Reshaping a minibinder for ATP phosphoribosyltransferase

The target is ATP phosphoribosyltransferase from Spirochaetota, or possibly one domain of it: MMITIALPKGRLGEEAEDILIKSGILKKKIPQDSRKLIFEIGTDMKILLVRAQDVPTYVEMGTADIGIAGKDVLIEHSSDVFELADMKIGYCKMTVAAKKGVNREELFAKDFLKVGTKYPSIAKKFFSNISTQSEIIKLYGSVELGAVTGMSECIVDIVSTGGTLKENGLDVVEELFESTARLICNRSSYYRELDKIEEIKAAVIKTVTGA

The starting design is a minibinder of 72 residues: GARAREVRELEEKMERMMRAAQELAQEQRRLNRDNPFLGRDSERRARRRSRYDLDFPRSYFATELEKLLAAQ

The predicted pose of the binder on its target:
């Protein structure tokens, strides 16, 4: 039976691939050539290379049986998938950040706060929860530039070490939650391939916990 | 016979599905219990998904059993 796995492009996908190989789930590294998006490994596995933000969609729709996605992406999209395991990679924090010296209480008291973000659902929910009226400005990249240029008073974005924020004169004003990558599964695939998917889950857990 | 073994295997699969669905739902609630982005609306969505997970194994079993019996 063919199992299709959605891997995110980039470093997270490479780290996830290493875990899948160590777990015995993936027999060979996928070629480093960047032009192919689909890789068949043996007779029983297919890999789809997709953008990280799209992984939950591919899994929810059943195009992939399994995927690897950050908790930040899962929360943002609210996709209808099973979370099988924490892969213990891709650690980051979802934060509100602003120019250095901006006072948190003054920022959140503004009548109409402009917020630059790749994560509009998370941003809307946070500011609604603290009763701050906000205008969410969706950005597809270089989110820090929104605050640096003054297009927005703050941003909502992930932070790993904080170096990029600091180099651009920004500070974290609020930490919202922590994120790691999760092994996720299509609901129907889980039941149809229960034994195989539970085997994959167990192997990943053993690899990432050292058990 | 072979037909009886197939029915038993299908019943065992349904039981495993139901246990797996309950365990996954419980684990997700534990992991999300204190997350501010998983408030009342998120909890209602999680409960709907849990109800689906319990209903799906029964619906799956009934469908596969009908296919098995029709293949005579």
């Amino acid at each position: 039976m063919m199992i299709t796995i959605a891997l995110p492009k980039g470093r997270l996908g490479e780290e996830a691939e290493d875990i899948l190989i160590k777990s015995g789930i993936l027999k060979k590294k996928i070629p480093q050539d960047s032009r192919k998006l689909i890789f068949e490994i043996g007779t029983d596995m297919k890999i789809l290379l997709v953008r990280a933000q799209d992984v939950p969609t591919y899994v929810e729709m059943g195009t992939a049986d399994i995927g690897i996605a950050g908790k930040d992406v899962l929360i943002e999209h609210s996709s209808d998938v099973f979370e099988l395991a924490d892969m213990k990679i891709g650690y980051c924090k979802m934060t509100v950040a602003a120019k250095k010296g901006v006072n948190r209480e003054e920022l959140f008291a503004k009548d109409f706060l402009k917020v630059g973000t790749k994560y509009p659902s998370i941003a809307k929910k946070f500011f609604s929860n603290i009763s701050t009226q906000s205008e969410i400005i969706k950005l597809y990249g270089s989110v820090e530039l929104g605050a640096v240029t003054g297009m927005s008073e703050c941003i909502v974005d992930i932070v790993s070490t904080g170096g990029t924020l600091k180099e651009n004169g920004l500070d974290v004003v609020e930490e919202l939650f922590e994120s790691t990558a999760r092994l996720i599964c299509n609901r129907s695939s889980y039941y149809r391939e229960l034994d195989k998917i539970e085997e994959i889950k167990a192997a990943v857990i053993k690899t990432v916990t050292g058990a | 016979g072979a037909r009886a073994r197939e029915v038993r295997e299908l019943e065992e699969k349904m039981e495993r599905m139901m246990r797996a669905a309950q365990e996954l739902a419980q684990e997700q609630r534990r992991l999300n219990r204190d997350n501010p982005f998983l408030g009342r609306d998120s909890e209602r969505r999680a409960r709907r998904r849990s109800r689906y997970d319990l209903d799906f194994p029964r619906s799956y079993f009934a469908t596969e059993l009908e296919k098995l019996l029709a293949a005579q």

The site on the target spans helices and strands. It offers hydrophobic side chains, including Ile75, Phe82, Phe126, Phe177, Tyr190 and Tyr191, among charged ones such as Asp80, Arg187, Asp195, Glu198 and Lys201. The binder has two helices joined by a loop.

All structures and binding effects here come from computation, with no measurement behind them. Each candidate makes substitutions in the reference, meaning the best binder so far. That is initially the starting design, which has no reliable modelled position on the target.

What happens with Arg16 to Met and Leu24 to Phe in the first helix, plus Pro36 to Tyr and Phe37 to Val in the loop?

Prediction: The candidate is inferior by the score and is dropped. Neither it nor the reference docks convincingly, so there are no dependable contacts to explain the difference.

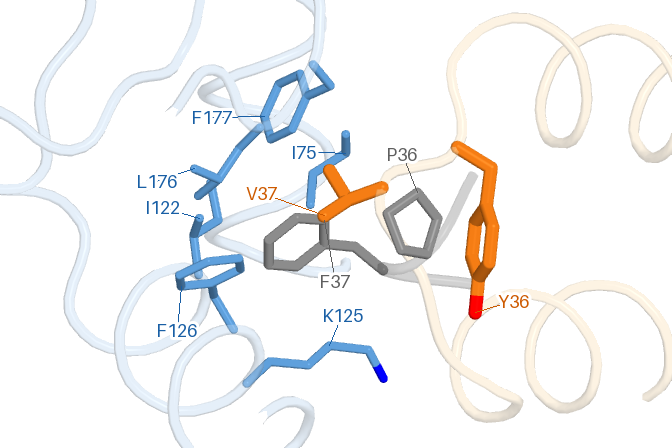
Phe37 to Val and Pro36 to Tyr near the target's Ile75, Phe126 and Phe177, with old side chains gray, new ones orange and target residues blue. In every panel, a dashed line is a polar contact in that particular model; only those that persist from model to model count as bonds in the text.

How about Gln28 to Tyr and Asn32 to Met in the first helix, with Tyr52 to His and Phe56 to Ile in the second?

Prediction: This set is expected to weaken binding. The placement is still uncertain, leaving the cause unknown, and the starting design remains the reference.

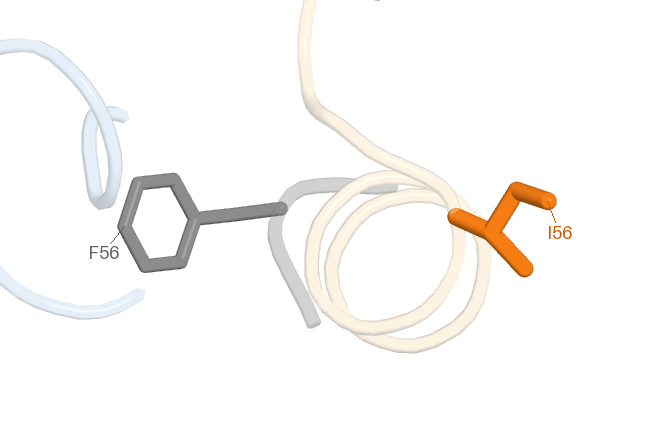
Phe56 to Ile, with the old binder laid onto the new pose and no target residue near enough to draw.

What do Asp34 to Gly and Pro36 to Ala do in the loop?

Prediction: The modelled interaction gets stronger, and this becomes the reference. The binder now settles on the target, although neither new residue makes a lasting contact. Glycine allows more backbone angles and removing proline lifts a constraint, so the loop may be freer to present its other side chains.

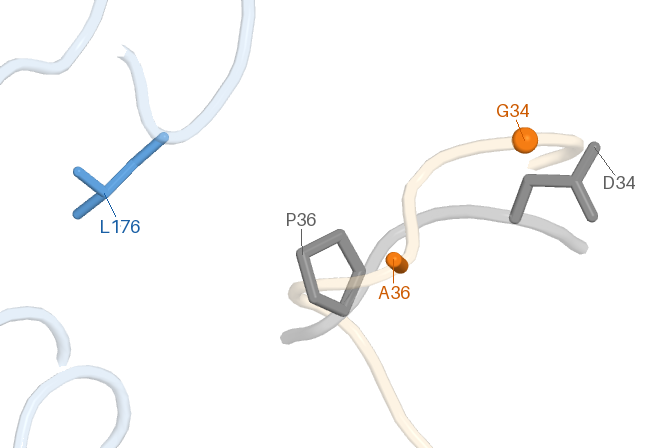
Pro36 to Ala and Asp34 to Gly, with the target's Leu176.

What follows from Leu24 to Lys, Leu38 to Met, Gly39 to Leu and Phe56 to Arg?

Prediction: The candidate is predicted to bind far worse, loses its defined position and is discarded. In the reference, Leu24 rests against the target's Phe82, Leu84 and Tyr190. Leu38 touches the target's Ile75 and hydrogen-bonds through its backbone to Lys125, which Gly39 grazes, while Phe56 meets the target's Tyr191. Putting a charged lysine into the hydrophobic patch around Leu24 is a plausible cause, though it is not tested alone.

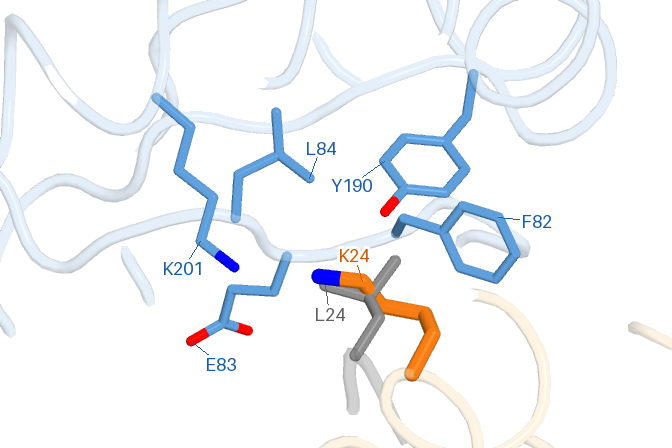
Leu24 to Lys, with the target's Phe82, Leu84 and Tyr190.

How does the binder fare with Leu31 to Phe, Ser50 to Leu and Phe61 to Tyr?

Prediction: The modelled interface improves, and all three are kept. Leu31, late in the first helix, packs against only the target's Glu83, whereas phenylalanine also covers Leu84 and Ala85. A broad ring may suit this stretch of strand. Positions 50 and 61 make no persistent contact before or after. Elsewhere, the binder's Glu27 gains a salt bridge to the target's Lys201, and the loop gives up backbone hydrogen bonds to the target's Lys125.

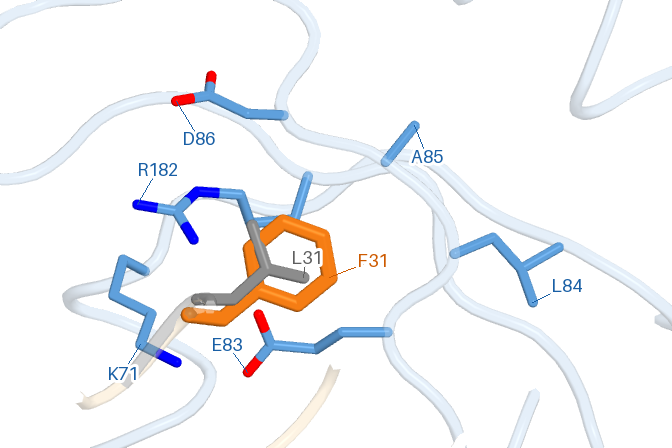
Leu31 to Phe, with the target's Glu83, Leu84 and Ala85.

What about Arg16 to Glu, Phe37 to Leu, Leu38 to Arg and Arg49 to His?

Prediction: Modelled binding gets much weaker, with no reliable placement, so the reference stands. Arg16 and Arg49 normally form salt bridges with the target's Asp195 and Asp80. Glutamate would repel the first partner, and histidine is shorter than arginine and usually neutral. Phe37 lies in a largely hydrophobic patch including the target's Ile75, Ile122, Phe126 and Phe177, with Leu38 also on Ile75. Several anchors change at once, so the blame cannot be divided.

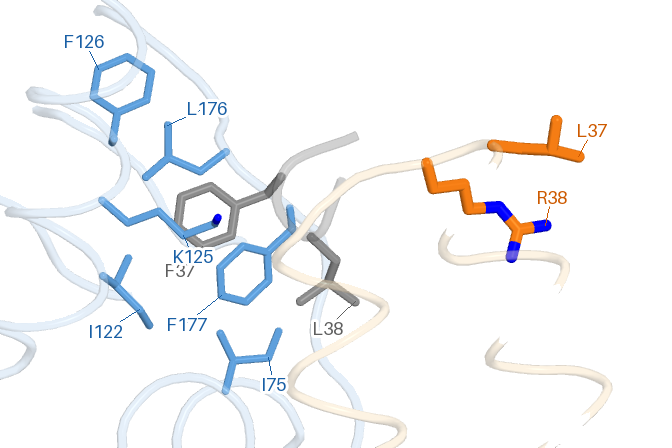
Phe37 to Leu and Leu38 to Arg, laid onto the earlier pose near the target's Ile75, Ile122, Phe126 and Phe177.

What comes of Gln28 to Leu, Asn35 to Leu, Phe37 to Gly and Pro57 to Arg?

Prediction: These are predicted to weaken binding sharply and are not kept. The binder again has no settled position. Glycine leaves nothing to fill the patch Phe37 occupies, and leucine cannot reproduce Gln28's hydrogen bond to the backbone of the target's Glu83. Asn35 and Pro57 only brush the target in the reference, making the missing ring the likelier suspect.

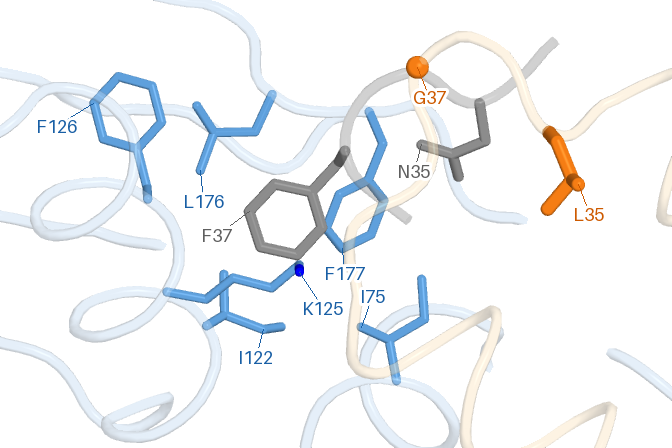
Phe37 to Gly and Asn35 to Leu, laid onto the earlier pose near the target's Ile75, Phe126 and Phe177.

What is the effect of Met17 to Leu, Leu38 to Ala and Asp53 to Lys?

Prediction: The modelled interface deteriorates, and the reference is unchanged. Asp53, in the second helix, forms a salt bridge with the target's Arg187. Lysine instead brings a positive charge beside that arginine, which probably costs something. Position 17 keeps the target's Tyr191 and adds Leu194, and position 38 still reaches Ile75, but the binder's Phe37 loses its own contact with Ile75.

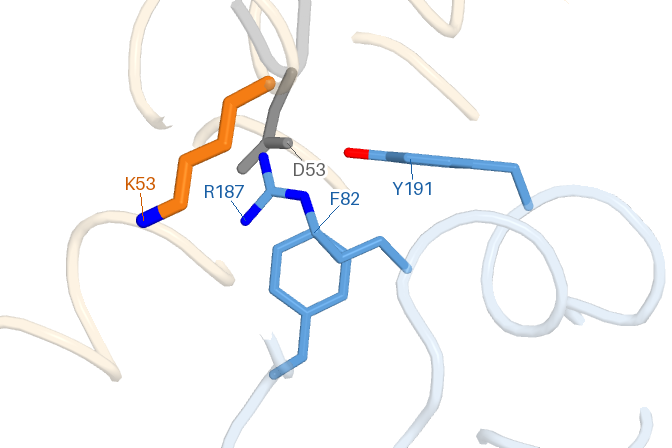
Asp53 to Lys, with the target's Phe82, Arg187 and Tyr191.

Where do Ala20 to Gly, Ala36 to Pro, Leu38 to Tyr and Ser59 to Ala lead?

Prediction: The candidate is predicted to bind far better and becomes the reference. The restored Pro36 packs against the target's Phe177, a contact alanine lacks, so proline here is no obstacle in this setting. The binder's Phe31 gains a backbone hydrogen bond to the target's Arg182, and Asn35 settles against Ile75.

There are losses too. Gly20 only skims the target's Tyr190, where alanine packs against it and Leu194. Tyr38 lets go of Ile75, and position 59 stays out of contact. The binder may seat itself differently, but the contacts do not fully explain so large a gain.

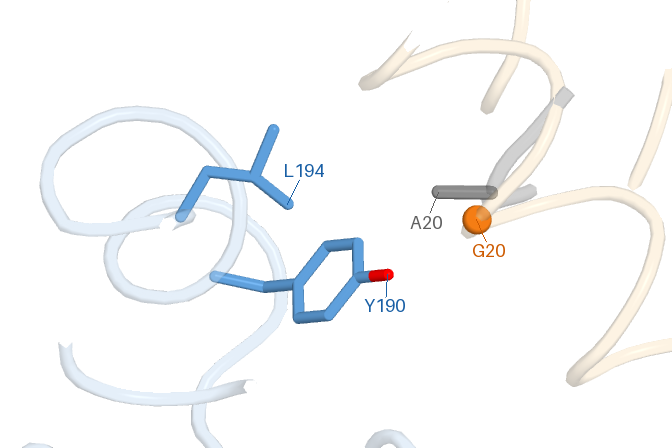
Ala20 to Gly, with the target's Tyr190 and Leu194.

How do Arg16 to Gly, Ala21 to Gln, Asp53 to Tyr and Phe56 to Asp play out?

Prediction: The candidate is markedly inferior by the score, no longer docks convincingly and is set aside. The substitutions remove the charges that pair Arg16 with the target's Asp195 and Asp53 with its Arg187. Ala21 and Phe56, both against the target's Tyr191, also become polar. Losing salt bridges on both helices could account for the result, though no substitution is isolated.

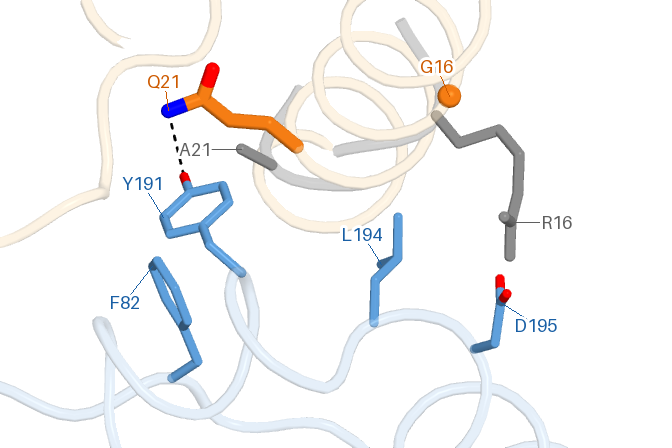
Ala21 to Gln and Arg16 to Gly, with the target's Phe82, Tyr191, Leu194 and Asp195.

What happens with Asn32 to Asp, Asn35 to Asp and Phe37 to Leu?

Prediction: The modelled interaction gets weaker, so none carries forward. Asp32 turns a hydrogen bond with the target's Lys71 into a salt bridge, but also sits near the negative Glu83. Position 35 moves from the target's Ile75 to Phe177. Leu37 keeps the target's Lys125 and Phe126 and adds Asn129, while losing Ile122 and Phe177. Leucine seems to cover this patch less well than an aromatic ring.

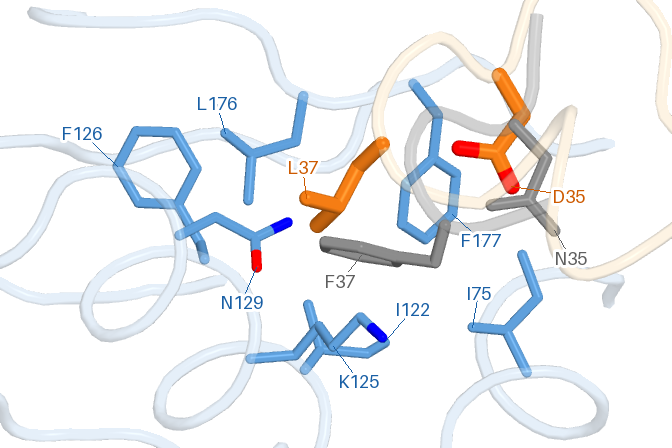
Phe37 to Leu and Asn35 to Asp, with the target's Ile122, Phe126, Asn129 and Phe177.

What about Ala21 to Phe, Gln26 to Asp and Pro57 to Ala?

Prediction: The trio is predicted to strengthen binding and enters the reference. Ala21 touches the target's Tyr191, whereas Phe21 reaches Phe82 and Tyr190, plausibly a good fit of one ring among others. Position 26 stays clear of the target. Ala57 gives up proline's contact with the target's Tyr191, but may favor the second helix, since alanine suits helices much better.

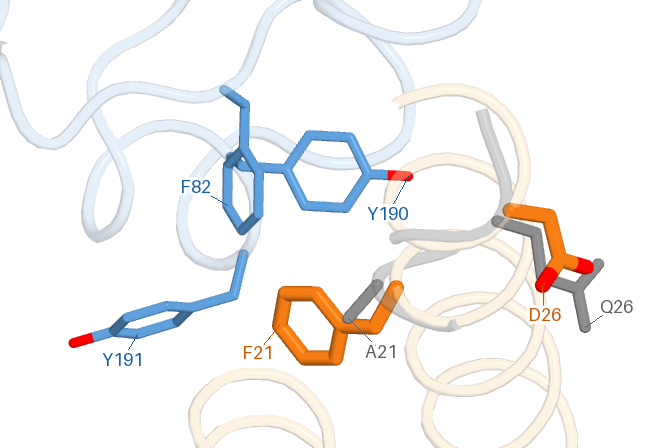
Ala21 to Phe and Gln26 to Asp, with the target's Phe82, Tyr190 and Tyr191.

What do Phe31 to Ile and Phe56 to Trp bring?

Prediction: The modelled interface deteriorates severely, and the pair is rejected. Phe31 covers the target's Glu83, Leu84 and Ala85, with backbone hydrogen bonds to Lys71 and Arg182. The smaller, branched isoleucine makes only glancing contact, and the binder's Asn35 and Phe37 both leave the target's Ile75. Trp56 meets the target's Tyr191 just as phenylalanine does, which points toward position 31 as the main problem.

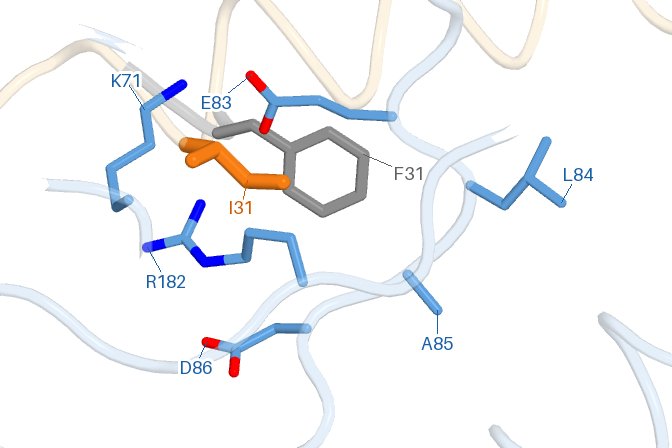
Phe31 to Ile, with the target's Lys71, Glu83, Leu84, Ala85 and Arg182.

How about Phe37 to Arg, Arg49 to His, Asp53 to Asn and Phe56 to Tyr?

Prediction: This candidate is predicted to bind much worse, and the reference holds. The binder shifts on the target. Arg37 abandons the hydrophobic patch for a salt bridge with the target's Glu174, close to the like-charged Arg104. His49 loses the bridge to the target's Asp80, and Asn53 keeps only a hydrogen bond to Arg187. Tyr56 stays on the target's Tyr191. The new charge pair apparently cannot repay these losses.

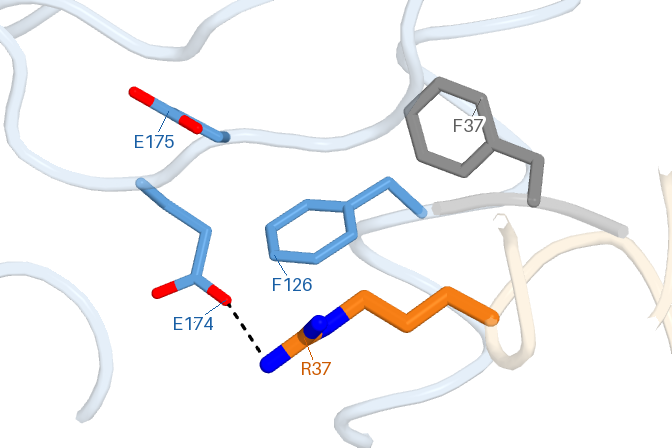
Phe37 to Arg, with the old binder laid onto the new pose near the target's Phe126, Glu174 and Glu175.

What follows from Arg3 to Lys, Glu23 to Arg, Asp41 to Arg and Phe56 to Glu?

Prediction: The candidate is superior by the score and becomes the reference. Glu23 pairs with the target's Lys201 but sits near Glu198. Arginine reverses this, pairing with Glu198 near Lys201. The exchange may help because the binder's Glu27 can serve Lys201. Positions 3 and 41 make no lasting contact. Glu56 only brushes the target's Tyr191, while the binder's Phe21 now packs against it, so a ring at 56 appears dispensable here.

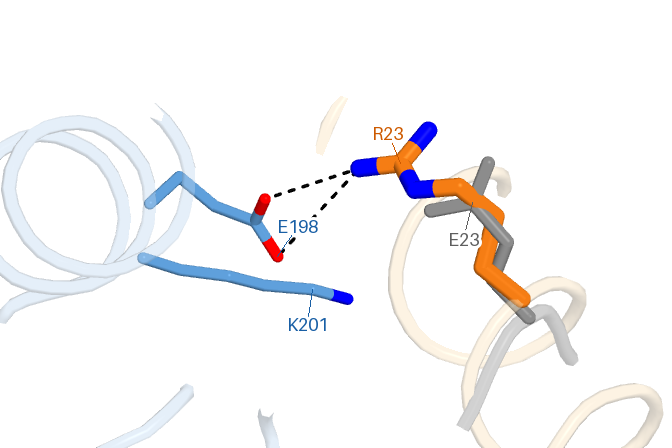
Glu23 to Arg, with the target's Glu198 and Lys201.

That candidate is the best overall, with a confidently modelled interface and far better predicted binding than the start: GAKAREVRELEEKMERMMRGFQRLADEQRRFNRGNPFYGRRSERRARRRLRYDLDEARAYYATELEKLLAAQ

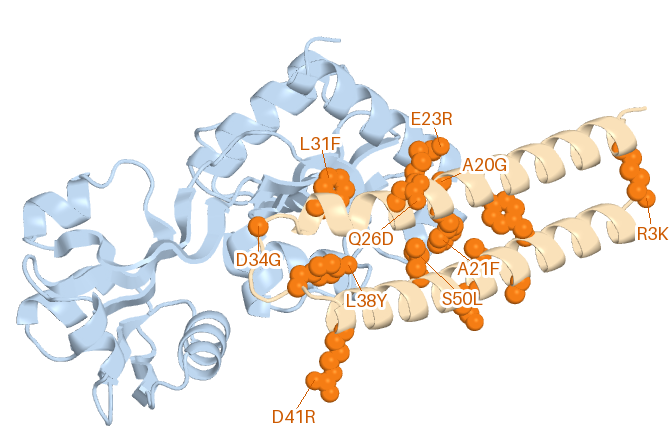
The final complex, with the target pale blue, the binder pale orange and side chains that differ from the start as orange spheres.

What does this target want from a binder? Since substitutions always come in groups, individual roles are inferred. The predictions favor hydrophobic anchors in three places: Phe21 and Leu24 against the target's Phe82 and Tyr190, Phe31 across its Glu83 to Ala85, and Phe37 against its Ile75, Ile122, Phe126 and Phe177, with Pro36 alongside. In the final model, the binder's Tyr60 and Tyr61 add packing on the target's Tyr191.

Around these anchors, the predictions favor matched charges: the binder's Arg16, Arg23 and Arg49 opposite the target's Asp195, Glu198 and Asp80, and its Glu27 and Asp53 opposite the target's Lys201 and Arg187. They argue against smaller side chains at binder positions 31 and 37, charges at 24 and 37, and removing or reversing the charges at 16, 49 and 53.